The starting design is a nanobody (VHH) that sits against a largely helical face of its target, a nucleotidyltransferase, with all three CDR loops in contact.

Target sequence: MSRTDRHRLGDILAAVEAIDQAEAVAHRHSDDGELPEVVLAAIQFHVFTIGEAVKALSAGVKDRQPGVPWSDIARMRDLIGHHYYKLDAAIVRATLGAPLDQLRTACEALLADDADQSPGTV

Starting binder: QLQLVESGGGLVQAGGSMRLSCAASGFIRDSIMGWHRQAPGKQRELVAKILLFVIYYDDSVKGRFTISRDNTKNTVYLQMNSLKVEDTAVYYCAAKTPSGDGWEEYWGQGTQVTVSS

Predicted structure:
Amino acid sequence: MSRTDRHRLGDILAAVEAIDQAEAVAHRHSDDGELPEVVLAAIQFHVFTIGEAVKALSAGVKDRQPGVPWSDIARMRDLIGHHYYKLDAAIVRATLGAPLDQLRTACEALLADDADQSPGTV
Amino acid sequence: QLQLVESGGGLVQAGGSMRLSCAASGFIRDSIMGWHRQAPGKQRELVAKILLFVIYYDDSVKGRFTISRDNTKNTVYLQMNSLKVEDTAVYYCAAKTPSGDGWEEYWGQGTQVTVSS
Repeated sequence: MSRTDRHRLGDILAAVEAIDQAEAVAHRHSDDGELPEVVLAAIQFHVFTIGEAVKALSAGVKDRQPGVPWSDIARMRDLIGHHYYKLDAAIVRATLGAPLDQLRTACEALLADDADQSPGTV
Repeated sequence: QLQLVESGGGLVQAGGSMRLSCAASGFIRDSIMGWHRQAPGKQRELVAKILLFVIYYDDSVKGRFTISRDNTKNTVYLQMNSLKVEDTAVYYCAAKTPSGDGWEEYWGQGTQVTVSS
């Protein structure tokens, strides 16, 4: 894979980590499991950032992880960016957990395979 | 105006399964699609919702119900397994569609689900 693709995968992983940290901080300050509005806004921003990085990834990289909903992730960024409004809190919260874990695992697998004869490496 | 039509409701024994469908008159890819239910004498409550790859379930239905959609058919589904008498309600399809700087909300007429012991 290209150097640019490698950097975009790193950006995704950094955003996933930032979301995990924001959630952990919010849970330390609330016993009822409800996330504050400021935390929901931070999560939404990082979901936007992930979508930007996904839009910049090459098709060859995405095709190596076809179980990831790459086009839907990129579309989520477009909805946030074009309509400039807060997503529903339940939707923002539902990005946590399995969707993020699956994305993290896929990006880590792509980076781990980079030393092996990737077709996108120049 | 988006129109939503539910189907698939009926009578089912406890422990059984049922699939609800919601046919939309327009494109739903960018919409928050959801299922709500209202039992007799109770307020309408959210069951599940979906936007793109993201899915939310109420805790009372997690592991038993599955929301899905087919964007090519403009249809949303609710697969209901391990049904309980407490699941008896009118089930409504709802959509929140992007419009300007907000969301427009649309509702179906509902379909009755009755779970008998």

Residues are numbered sequentially along each chain, not by an antibody scheme. The binder's CDR2 lays L51, L52, F53 and V54 across a patch around target M76 and I91. Salt bridges flank this patch: binder R29 and D30 pair with target D72 and R75, respectively, while binder K49 and K96 share target D88. CDR3 also reaches target H83, Y85 and L87.

Every structure and outcome here is a computed view of the interface, not a laboratory measurement. Each trial mutates the best binder so far, called the incumbent.

Trial 1 is F53H+T97D. Binder F53 rests against target P69, D72, I73, M76 and P99, while T97 in CDR3 has no lasting contact. In terms of predicted binding, the pair makes the binder superior to the starting design, and both mutations are kept. H53 retains P69, D72 and I73, D97 stays clear of the target, and binder L51 picks up target L79. A polar ring may suit the neighborhood of acidic D72, but either mutation could be responsible.

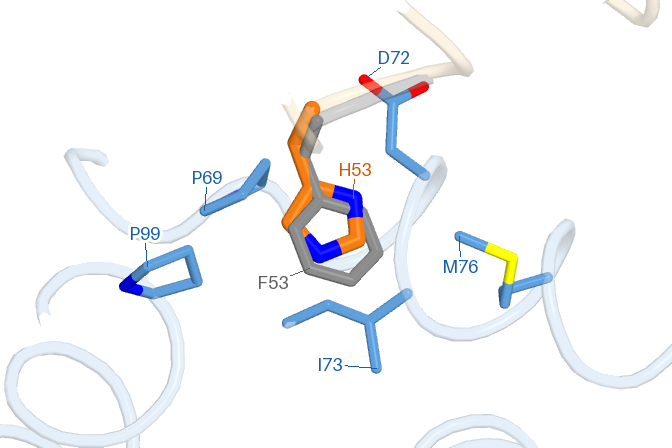
F53H, with the old side chain in gray, the new one in orange, and target P69, D72, I73, M76 and P99 in blue. These views use one predicted model apiece and draw its polar contacts as dashes; the text goes by what most predictions agree on, which may be fewer bonds.

Trial 2, P98F, replaces a CDR3 proline that leans on target H83. If it is applied, predicted binding stays about flat, so the incumbent stands. F98 touches target Y85 as well as H83, a reminder that an added contact need not improve an interface.

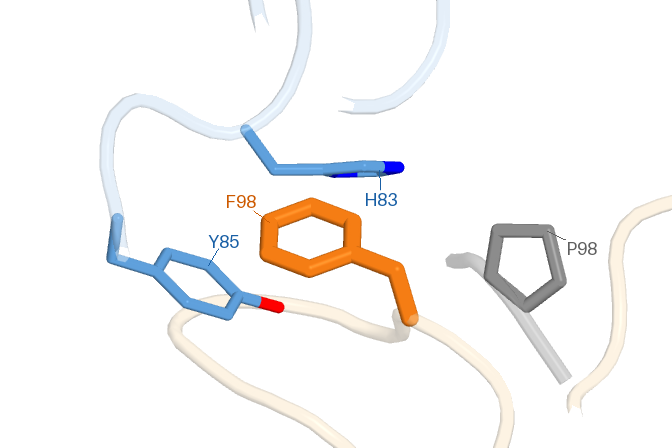
P98F beside target H83 and Y85.

Trial 3 is V54D, at a CDR2 valine nestled among target M76, I91, A94 and T95. Upon this mutation, the complex is predicted to form far less readily, and valine stays. The variant has no reliable placement on the target, so its contacts cannot be read. The likely problem is that a carboxylate must shed its water to enter a mostly nonpolar site with no compensating charge.

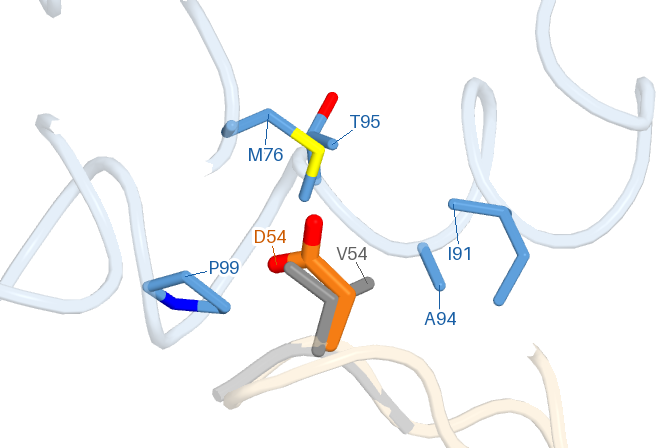
V54D laid onto the earlier design's pose, with target M76, I91, A94, T95 and P99.

Trial 4, G102F, adds a ring at a CDR3 position with no stable hold on the target. For target binding, the variant is predicted to be on par with the incumbent, and it is set aside. F102 reaches target Y85, but this contact may be too peripheral to matter.

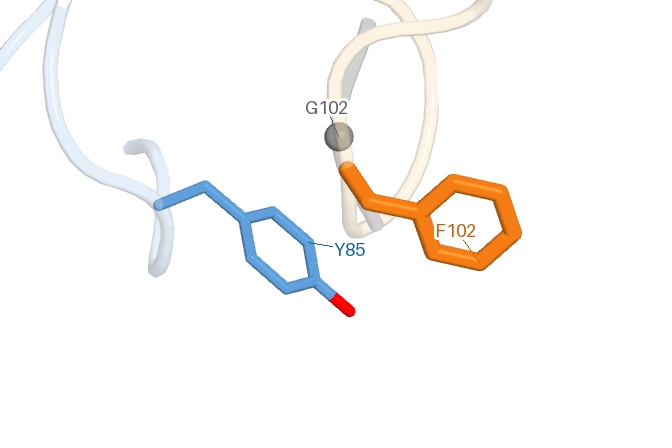
G102F beside target Y85.

Trial 5 is L52K. This CDR2 leucine lies along target D72, R75, M76 and L79. If lysine takes its place, predicted binding goes down, so leucine remains. The binder adopts a different pose, with K52 against target L13 and E108. A charged tip is probably a poor substitute for leucine beside M76, L79 and positively charged R75.

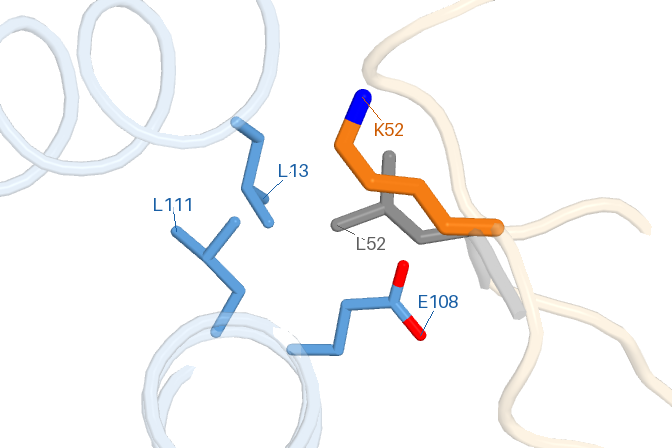
L52K with target L13, E108 and L111, the old binder laid onto the new pose.

Trial 6, W103Y, changes a CDR3 tryptophan that only grazes target K86 and L87. With tyrosine there, the complex is expected to form more readily, and this becomes the incumbent. Y103 has no persistent target contact, but backbone-to-backbone hydrogen bonds now join binder P98 to target D88 and binder G100 to target K86. Binder K49 stops packing against D88. The benefit seems indirect: a smaller ring may let CDR3 settle against the target's loop.

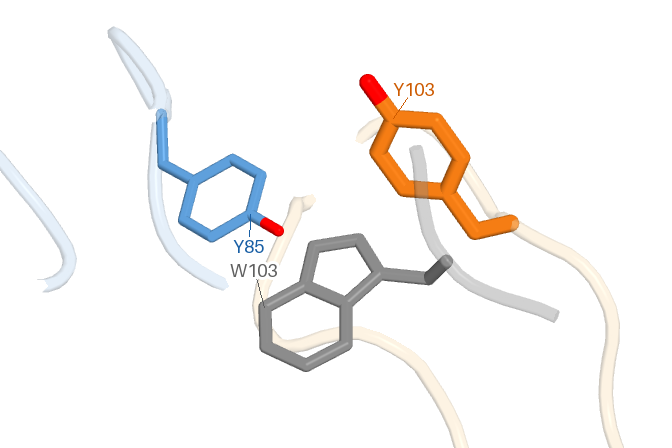
W103Y with target Y85, the old binder laid onto the new pose.

Trial 7 is L51S, at a CDR2 leucine that contacts target M76, L79 and I91. In terms of modelled binding, it leaves the binder far inferior to the incumbent and is dropped. No dependable pose emerges. Small, polar serine presumably cannot cover the hydrophobic surface that leucine buries at the center of the interface.

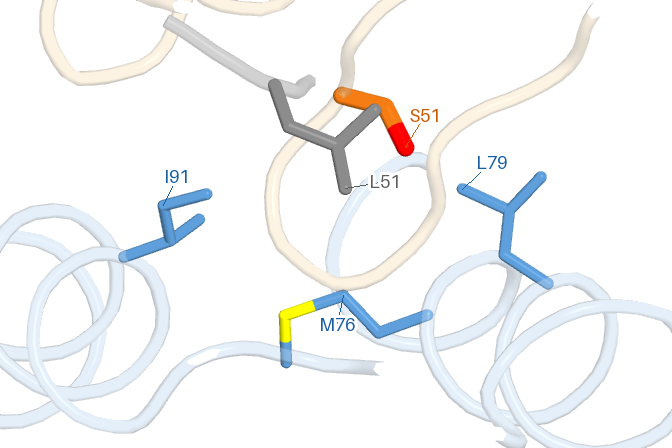
L51S among target M76, L79 and I91.

Trial 8 is H53F+S99R. Binder H53 touches target P69, D72 and I73, and S99 in CDR3 touches target Y85. If both mutations are made, predicted binding falls, and neither is kept. F53 regains target M76 and P99, R99 stays on Y85, and binder V54 loses M76. Phenylalanine may compete with its neighbor for space, although the arginine could also carry a cost.

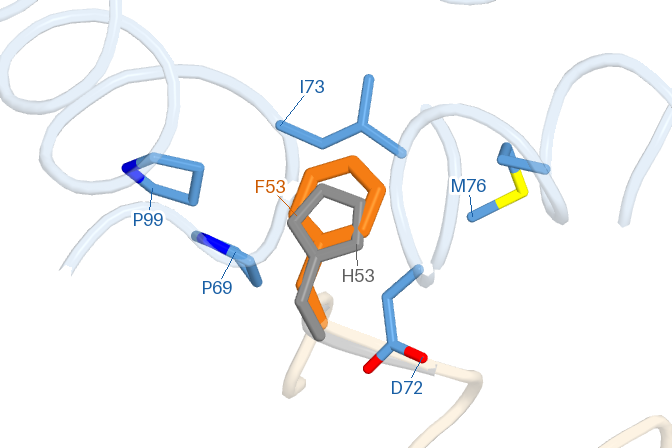
H53F near target P69, D72, I73, M76 and P99.

Trial 9 is I32R+S99I. In CDR1, I32 sits against target D88 and I91, while binder S99 still meets target Y85. Upon these mutations, the modelled complex forms much less readily, so the incumbent holds. R32 makes a salt bridge with D88 but leaves I91, and I99 moves to target L79 and H83. Binder K49 gains target A90 and I91, but L51 loses L79, and D88 loses both its salt bridge to binder K96 and its backbone bond to P98. The arginine may be displacing established partners of D88, though its effect is not isolated.

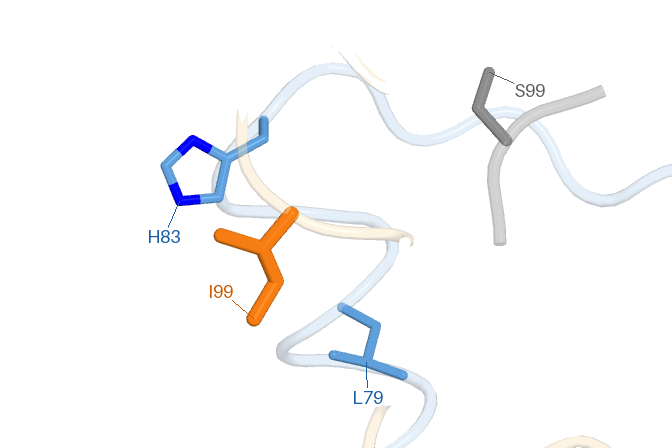
S99I with target L79 and H83, the old binder laid onto the new pose.

Trial 10, I32R+G100M, again replaces the isoleucine on target D88 and I91, now along with the CDR3 glycine whose backbone bonds to target K86. As a binder, the variant is predicted to be far inferior to the incumbent, and it is discarded. R32 again pairs with D88, which again loses its links to binder K96 and P98. M100 has no regular target contact, and binder K49 gains I91. The repeated pattern casts suspicion on I32R, but losing a flexible glycine may contribute.

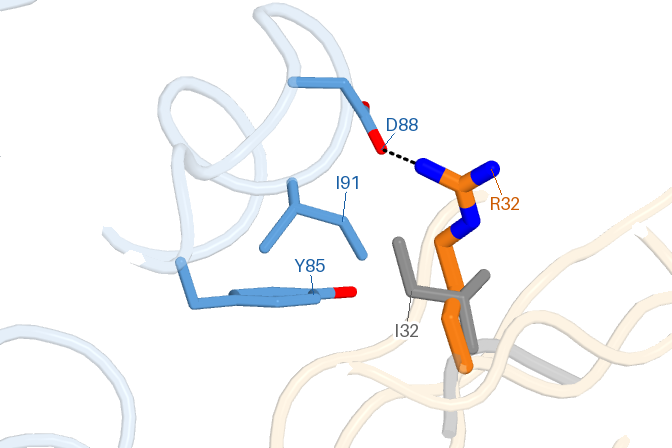
I32R near target Y85, D88 and I91.

Trial 11 is P98I. In this incumbent, the proline rests on target Y85 and bonds to the backbone of target D88. If isoleucine replaces it, binding is expected to weaken, so proline stays. I98 contacts target L79, H83, K86 and L87, and the CDR3 backbone finds new hydrogen bonds to H83 and K86. However, the earlier backbone-to-backbone bonds disappear, and D88 loses binder I32 and its K96 salt bridge. The rearranged loop apparently gives up more around D88 than it recovers elsewhere.

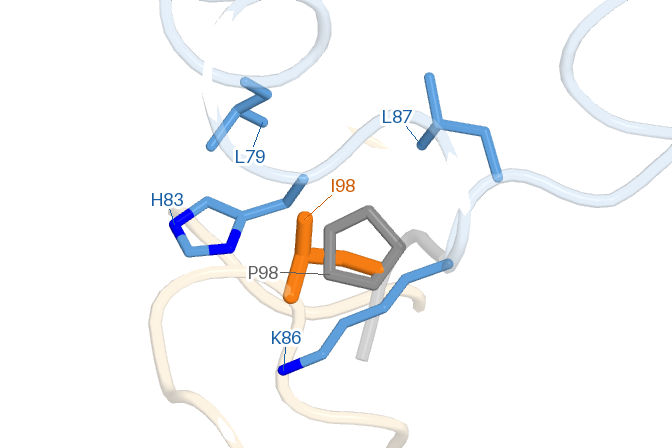
P98I with target L79, H83, K86 and L87, the old binder laid onto the new pose.

Trial 12, V54W, returns to the valine among target M76, I91, A94 and T95. Upon this mutation, the complex is predicted to form more readily, and W54 is carried forward. The indole gives up I91 but spans target D72, I73, M76, A94, T95 and P99. Binder H53 leaves I73 and gains a hydrogen bond to D72, while binder Y56 reaches target R93 and K49 again presses against target D88. Binder R29 loses its hold on target D72 and R75. Broader nonpolar coverage plausibly outweighs these losses, which fits the site's intolerance of aspartate.

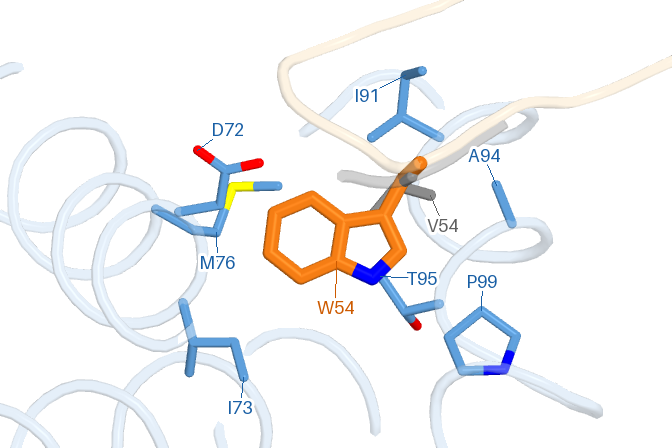
V54W among target D72, I73, M76, I91, A94, T95 and P99.

Trial 13 is H53F alone. The histidine now lies against target P69 and D72, hydrogen bonding to D72 through both backbone and side chain. If phenylalanine is restored, predicted binding drops sharply, and histidine is retained. F53 touches target P69, D72 and I73 without those hydrogen bonds. Binder W54 loses D72 and P99, and K49 no longer packs against target D88. The backbone bonds from binder P98 and G100, absent in the incumbent, return but do not compensate. Histidine itself therefore matters in this background, probably because it satisfies D72 while leaving room for W54.

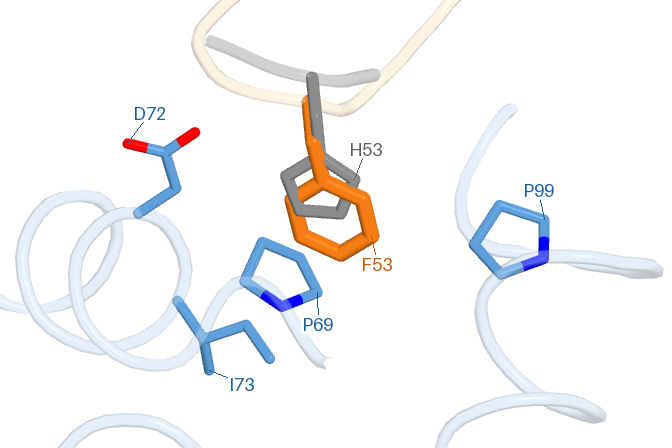
H53F near target P69, D72, I73 and P99.

Trial 14, D30A, trims a CDR1 aspartate that forms a salt bridge with target R75 and touches L79. In terms of computed binding, it makes the binder far inferior to the incumbent, so D30 stays. The variant cannot be placed with confidence. Alanine has no charge to offer R75, which suggests that this salt bridge helps anchor the pose.

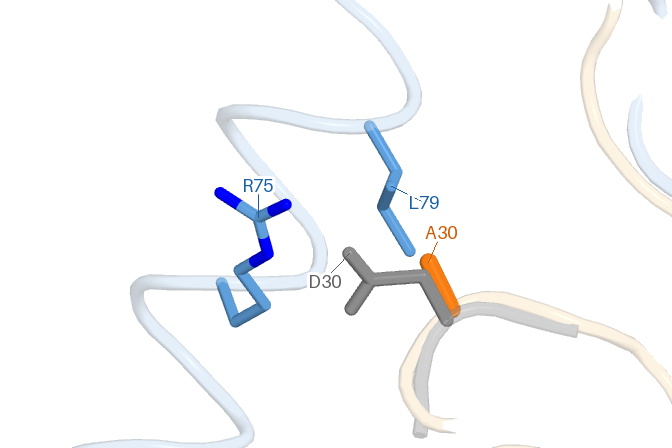
D30A laid onto the earlier design's pose, with target R75 and L79.

Trial 15 is P98W, with the proline now resting on target H83. Once it is made, the modelled complex forms about as readily as before, and the incumbent is unchanged. W98 simply keeps the H83 contact. As with phenylalanine, there seems to be room for a ring but little reward for it.

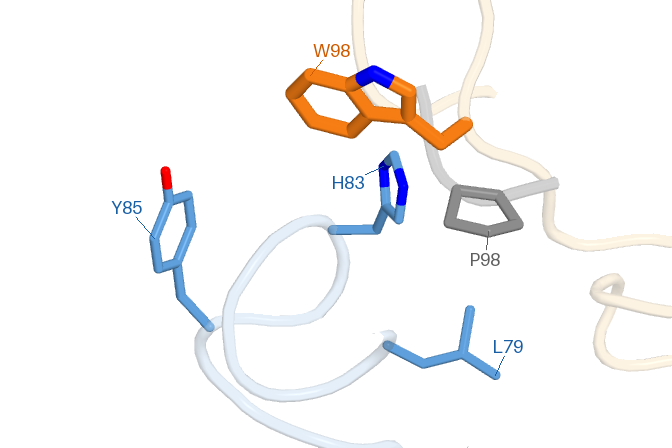
P98W near target L79, H83 and Y85.

Trial 16, Y56R, replaces a CDR2 tyrosine lying against target A90 and R93. For target binding, the variant is predicted to be inferior to the incumbent, and it is not kept. R56 touches the same residues but brings its positive charge close to that of R93. Repulsion is the likely cost, perhaps along with the loss of a flat ring.

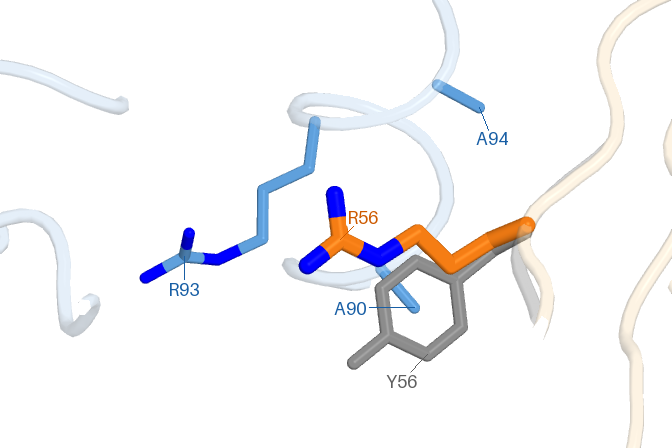
Y56R beside target A90, R93 and A94.

Trial 17 is H53E+G102I. Binder H53 touches target P69 and hydrogen bonds to D72, while G102 only brushes target Y85. If both are applied, predicted binding goes down, and the incumbent stays. E53 keeps the packing and the backbone bond, but loses the side-chain hydrogen bond and puts a negative charge beside D72. I102 settles against Y85. The glutamate is the likelier cause, since position 102 tolerates phenylalanine in an earlier background, but the two effects are not separated.

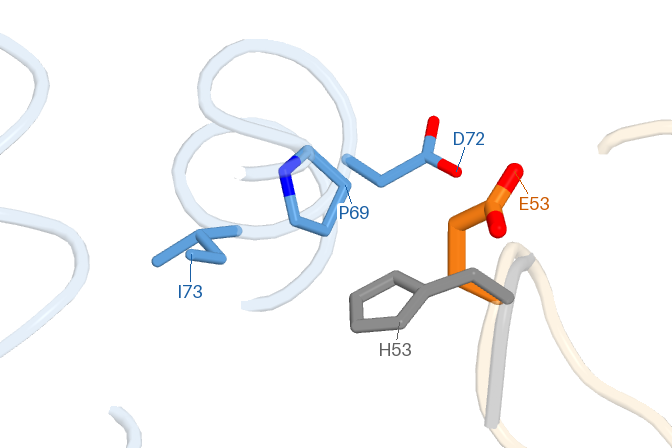
H53E near target P69, D72 and I73.

The best design overall is the incumbent from trial 12, which carries F53H+V54W+T97D+W103Y. It is predicted to bind far better than the starting design, and its interface is modelled with confidence.

Final binder: QLQLVESGGGLVQAGGSMRLSCAASGFIRDSIMGWHRQAPGKQRELVAKILLHWIYYDDSVKGRFTISRDNTKNTVYLQMNSLKVEDTAVYYCAAKDPSGDGYEEYWGQGTQVTVSS

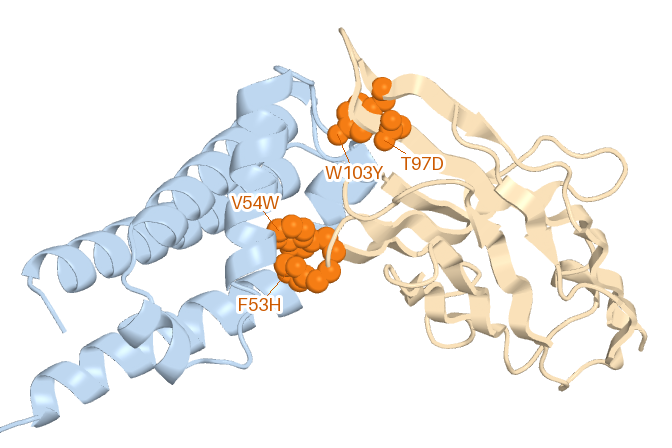
The whole final complex, with the target in pale blue, the binder in pale orange, and side chains that differ from the start as orange spheres.

Against this target, the predictions favor a hydrophobic CDR2 core: leucines at binder positions 51 and 52 around target M76, and a broad tryptophan at 54 reaching from target I73 to P99. Beside that core, they favor histidine at 53 to hydrogen bond with target D72, and an uncharged tyrosine at 56 against target A90 and R93. On the flanks, they favor an acid at binder position 30 for target R75, and an undisturbed arrangement of binder I32, K49 and K96 around target D88. In CDR3, tyrosine is preferred to tryptophan at 103, while added rings at 98 or 102 make little difference.

The predictions argue against putting charge or a small polar side chain into the core, placing like charges beside target D72 or R93, returning binder position 53 to phenylalanine, and gaining new contacts at the expense of the salt bridge between binder K96 and target D88.